# Reshaping a nanobody interface against TsaE

The starting design was a nanobody (VHH) modelled against TsaE, a bacterial protein involved in making the tRNA modification threonylcarbamoyladenosine.

Target sequence: MEYICKNLDDTKKLAEEFANTLVGGEVITLTGDLGAGKTTFTQFLAKAFGIKEAVTSPTFTLMNQYLSGKLKLYHFDMYRIDDIDEILETGLTEYFGAKDAVCLIEWAENIKPLLPQKLIKISIEKLGENERKFIIER

Starting nanobody: QVKLEESGGGLVQAGGSLRLSCAASGSVSSIRITGWFRQAPGKEREFVADINARSGTTYYADSVKGRFTIYRDNYKNTVYLQMNSLKPEDTAVYYCNARVAGQVNLYWGQGTQVTVSS

All structures and binding outcomes here came from computation, not measurement. Residues are numbered sequentially along each chain, without an antibody scheme.

The nanobody's framework residues F47 and F37 rested on target F60 and T61, respectively. CDR2 met target F60 and R80, and CDR1 reached target E89. CDR3 ran from target T61 along the strand carrying M63 and Q65, and across to the T90–Y95 segment. Each design was built on and compared with the best so far, called the current lead.

## The CDR3 and CDR2 contacts

The first substitution, R99→G, removed a CDR3 arginine that hydrogen-bonded to the backbone of target T61 and M63 and lay against T90 and L92. Bearing it, the binder was predicted to bind far less strongly. No reliable pose emerged, perhaps because glycine left this central space empty and made the loop more flexible.

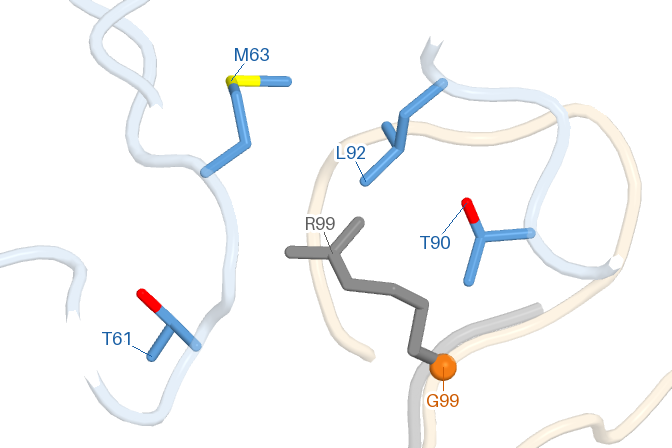
R99→G is overlaid on the lead's pose near target T61, M63, T90 and L92, with the old side chain gray, the new residue orange and target residues blue. Here and below, any dashes link polar atoms that lie close in one sampled model; the text counts only contacts that most of the models share.

D50→N neutralized the CDR2 aspartate that formed a salt bridge with target R80. In predicted binding, this was a step backward from the current lead. The asparagine hydrogen-bonded to the backbone of target F60 instead. Since the two side chains are similar in size, the lost charge pairing was the likely cause.

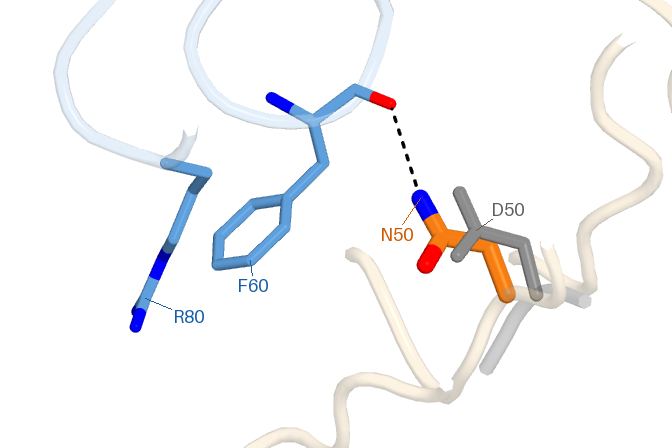
D50→N is shown with target F60 and R80.

N52→D + Y59→T changed an asparagine that grazed target E89 and a tyrosine that rested on target F60 and R80. Modelling suggested that the pair greatly loosened binding, and the binder could not be placed with confidence. Losing the aromatic ring or putting an acid near target E89 could each have been responsible.

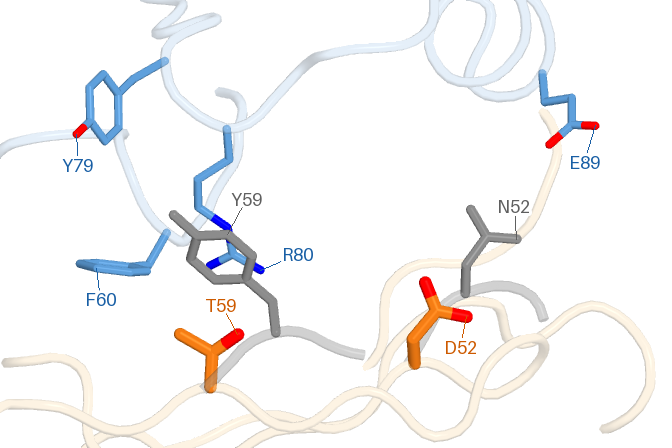
N52→D + Y59→T is shown with target F60, Y79, R80 and E89.

D50→A + R99→Y replaced both the partner of target R80 and the arginine bonded to the target backbone. With these substitutions, the binder was expected to bind much more weakly. There was no dependable pose to inspect, but the loss of polar contacts at both sites was a plausible reason.

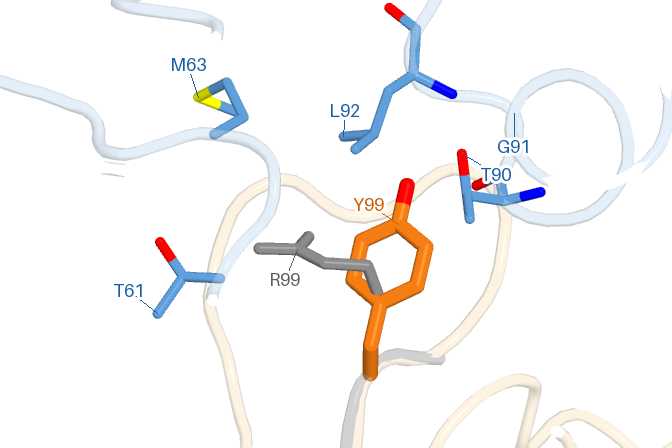
R99→Y is overlaid on the lead's pose near target T61, M63, T90 and L92.

D50→E + Y59→H altered the two CDR2 residues that met target R80. Computed binding fell far below that of the current lead, and the pose was uncertain. Glutamate kept the charge, so its extra length or the smaller, more polar histidine ring may have spoiled the fit.

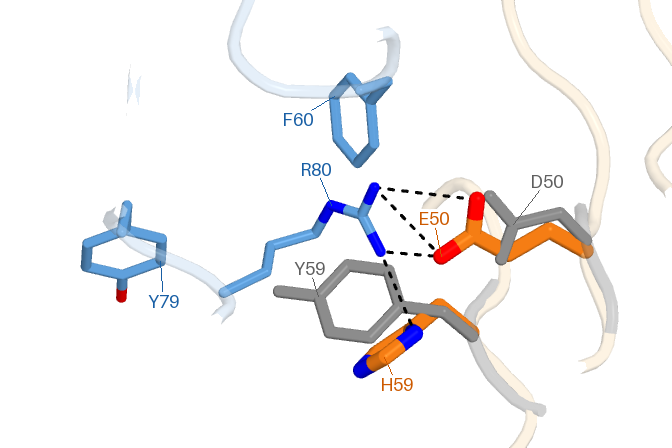
D50→E + Y59→H is shown with target F60, Y79 and R80.

N52→R put a long, positive side chain where asparagine had only brushed target E89. The modelled complex suggested essentially unchanged binding, and the substitution was not kept. The arginine sat near the like charge of target R80, and binder Y59 lost its packing on target F60 and R80. New contacts, from binder F37 to target F60 and binder R54 to target E89, may have compensated.

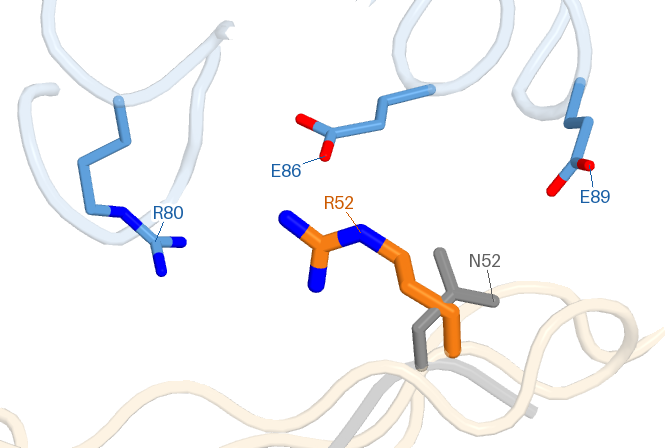
N52→R is shown with target R80, E86 and E89.

D50→S + L106→R changed the aspartate paired with target R80 and a CDR3 leucine lying against target T61. Carrying both, the binder was predicted to bind far less strongly. No trustworthy pose was found. Serine could not supply the salt bridge, and arginine may have been a poor replacement for compact, nonpolar packing.

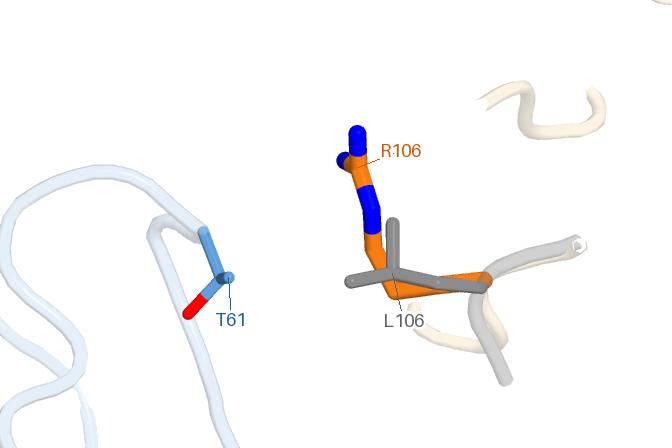
L106→R is overlaid on the lead's pose beside target T61.

R54→M + R99→H replaced two arginines, one skimming target E89 and the other bonded to the backbone of target T61 and M63. In predicted binding, this was a large step backward, with no settled pose. Histidine probably could not reach the same backbone groups, although its effect was not separated from methionine's.

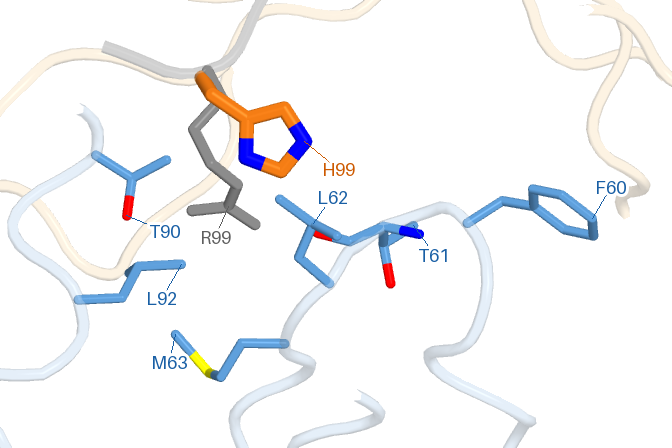
R99→H is shown with target F60 through M63, T90 and L92.

Q103→E + L106→P changed a glutamine in faint contact with target T90, L92 and Y95, along with the leucine on target T61. Modelling suggested much looser binding and left the binder's position unresolved. Proline may have distorted the base of CDR3, or the added charge may have been unwelcome near the target's nonpolar residues.

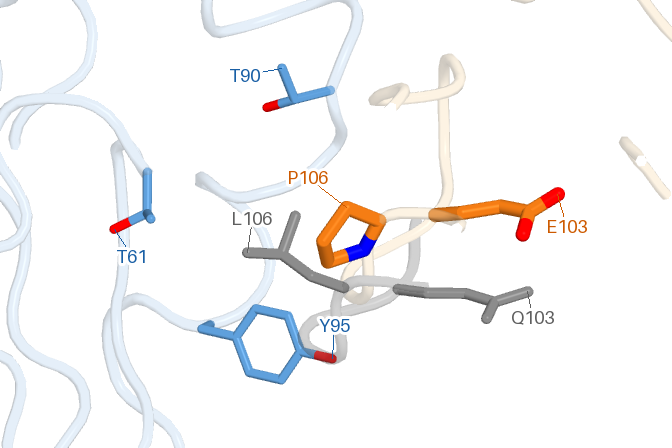
Q103→E + L106→P is shown with target T61, T90 and Y95.

## Around target E89, R80 and Y95

R32→S shortened a CDR1 arginine that lay against target E89 and hydrogen-bonded to its backbone. Bearing this substitution, the binder was predicted to bind more strongly, and it became the current lead. The serine packed against target T90, while binder R54 settled onto target E89. A smaller residue may have made room for that other arginine to engage the glutamate.

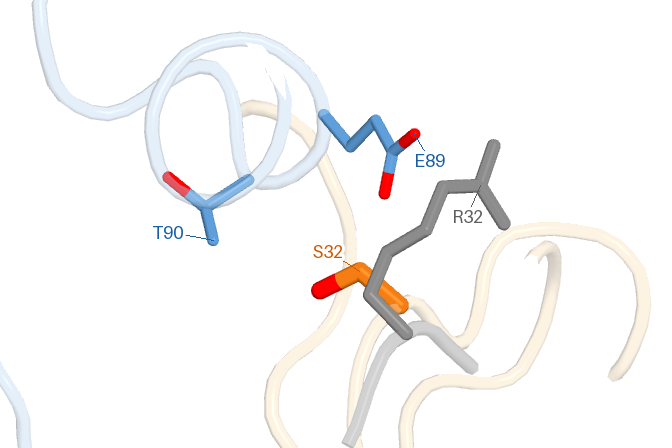
R32→S is shown with target E89 and T90.

D50→Y + R54→A replaced residues that, in the new lead, formed salt bridges with target R80 and E89, respectively. In computed binding, it fell far behind the current lead. No reliable complex emerged, plausibly because neither replacement could maintain its charge pair.

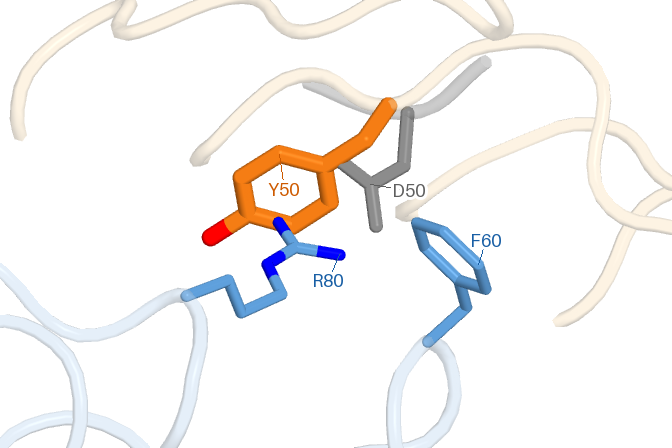
D50→Y is overlaid on the lead's pose near target F60 and R80.

D50→N + V104→A changed the partner of target R80 and a valine nestled among target M63, Q65, Y74 and Y95. Modelling suggested greatly loosened binding, without a credible pose. D50→N alone had already hurt the starting design, and trimming the valine probably cost nonpolar packing as well.

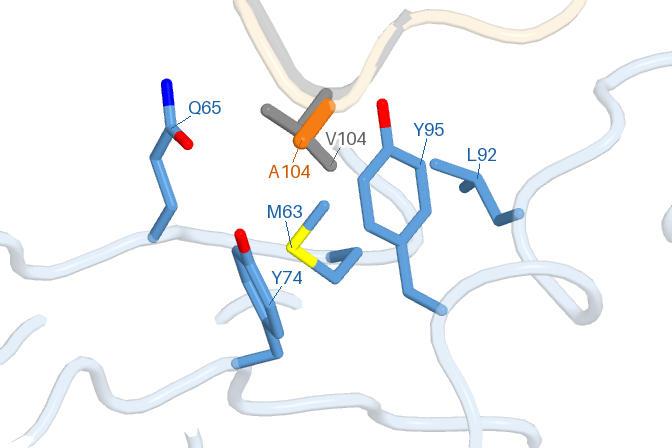
V104→A is shown with target M63, Q65, Y74, L92 and Y95.

I33→Y + V104→P changed that same valine and a CDR1 isoleucine that scarcely reached target L62 and T90. With this pair, the binder was expected to bind more strongly, and both substitutions joined R32→S in the current lead. Tyrosine packed against target L62 and T90. Proline kept contact with target Q65 and Y95 but not M63 or Y74, and binder N105 lost its hydrogen bond to target Q65. The larger ring, a stiffer CDR3 or both may have outweighed those losses.

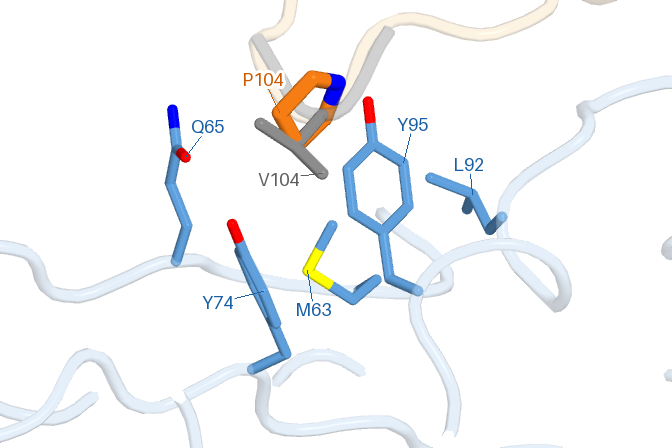
V104→P is shown with target M63, Q65, Y74, L92 and Y95.

## Between target T61 and T90

A101→S added a hydroxyl to a CDR3 residue at the fringe of target E89 and T90. In predicted binding, it was neither a gain nor a loss, so the lead kept alanine. The serine hydrogen-bonded to the backbone of target E89, a bond that may only have repaid the cost of displacing water.

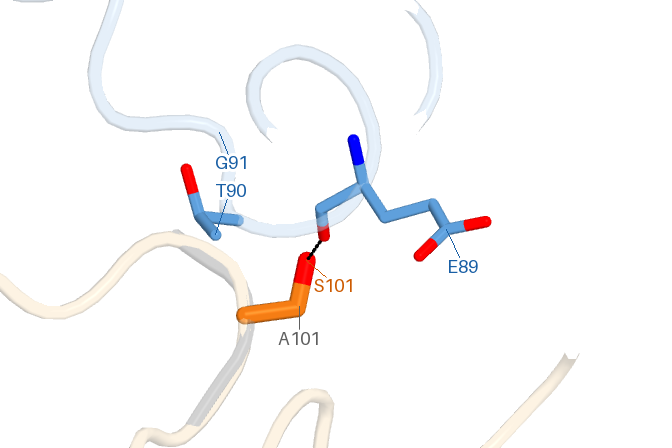
A101→S is shown with target E89, T90 and G91.

R99→I + P104→L replaced the arginine bonded to target T61 and M63 and the proline resting on target Q65 and Y95. The modelled complex suggested much looser binding. Isoleucine packed against target T61 and L62, and leucine against target M63, Y74 and Y95. Binder Y33 and N105 gained hydrogen bonds to target E86 and Q65, and binder A101 met target T90, while binder N52 lost a bond to target E89. These contacts did not explain so large a drop.

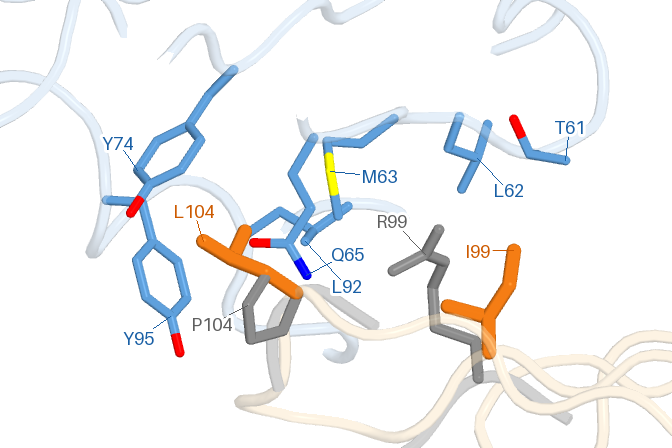
R99→I + P104→L is shown with target T61, L62, M63, Q65, Y74 and Y95.

Y33→W + R99→L exchanged the tyrosine on target L62 and T90 and the same backbone-bonding arginine. Bearing these substitutions, the binder was predicted to bind far less strongly, and its placement was uncertain. Tryptophan may have been too bulky, or leucine the wrong shape to make up for the lost hydrogen bonds.

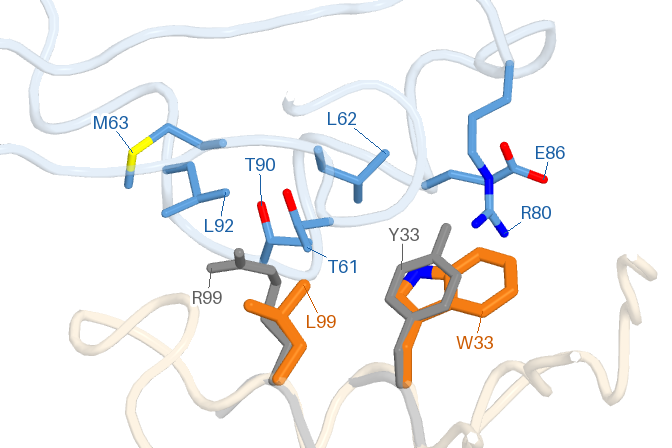
Y33→W + R99→L is overlaid on the lead's pose near target T61, L62, M63, R80, E86 and T90.

R99→I + V100→T again changed the arginine on target T61 and M63, now with a neighbouring valine that grazed target T90. In predicted binding, this improved on the current lead, and both substitutions were kept. Isoleucine packed against target T61 and L62, threonine only brushed target L92, and the pose shifted. Binder Y33 left target T90 to pack against and hydrogen-bond with E86, and binder A101 met target G91. Binder G102 lost its backbone bond to target T90, and binder P104 left target Q65.

Because R99→I had fared badly alongside P104→L, its value apparently depended on the rest of the loop. Keeping the proline, adding threonine or both may have let CDR3 settle differently.

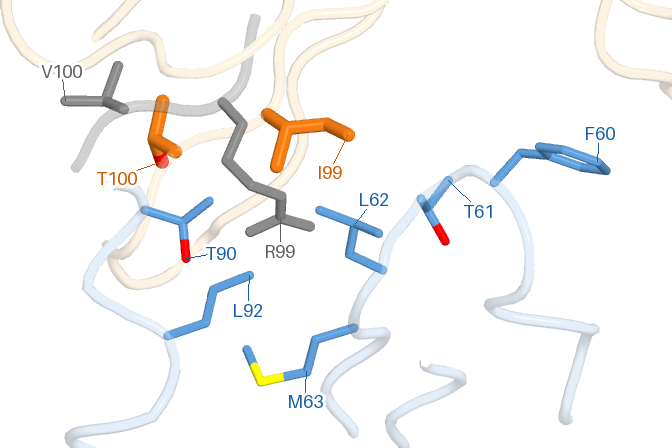
R99→I + V100→T is shown with target F60 through M63, T90 and L92.

## The whole interface

The best design overall carried R32→S + I33→Y + R99→I + V100→T + V104→P. It was predicted to bind far more strongly than the starting nanobody, with a confidently modelled interface.

Final nanobody: QVKLEESGGGLVQAGGSLRLSCAASGSVSSISYTGWFRQAPGKEREFVADINARSGTTYYADSVKGRFTIYRDNYKNTVYLQMNSLKPEDTAVYYCNAITAGQPNLYWGQGTQVTVSS

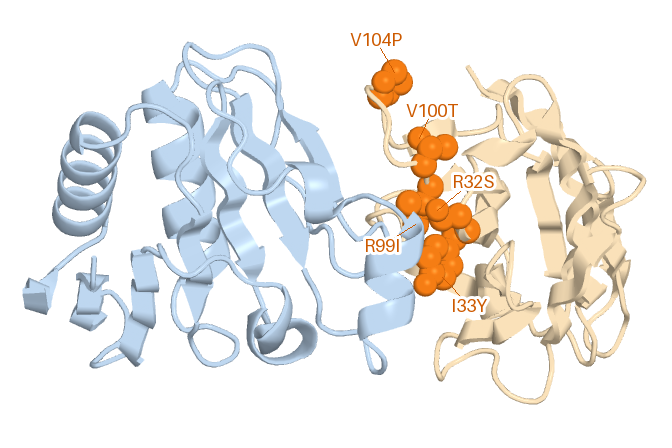
The final complex is shown with the target pale blue, the binder pale orange and side chains that differ from the start as orange spheres.

The predictions favored a binder that surrounded target F60 and T61 with aromatic and nonpolar side chains, supplied by F37, F47, Y59, L106 and W108, and that paired D50 with target R80. In CDR1, they favored a small serine at position 32 against target T90. The best design also placed a tyrosine at 33 across target L62, R80 and E86.

In CDR3, position 99 worked either as an arginine bonding to the target backbone or, alongside T100 and P104, as an isoleucine against target T61 and L62. The loop then supplied polar contacts: the backbones of A101 and G102 bonded to target Y95, G102 and N105 to target Q65, Q103 to target Y74, and N105 to the backbone of target M63.

The predictions argued against neutralizing binder D50 or emptying position 99. Every design that replaced binder D50, Y59 or L106 fared worse, although the latter two were changed only in pairs. An added charge at binder position 52 or an added hydrogen bond at 101 brought no predicted benefit.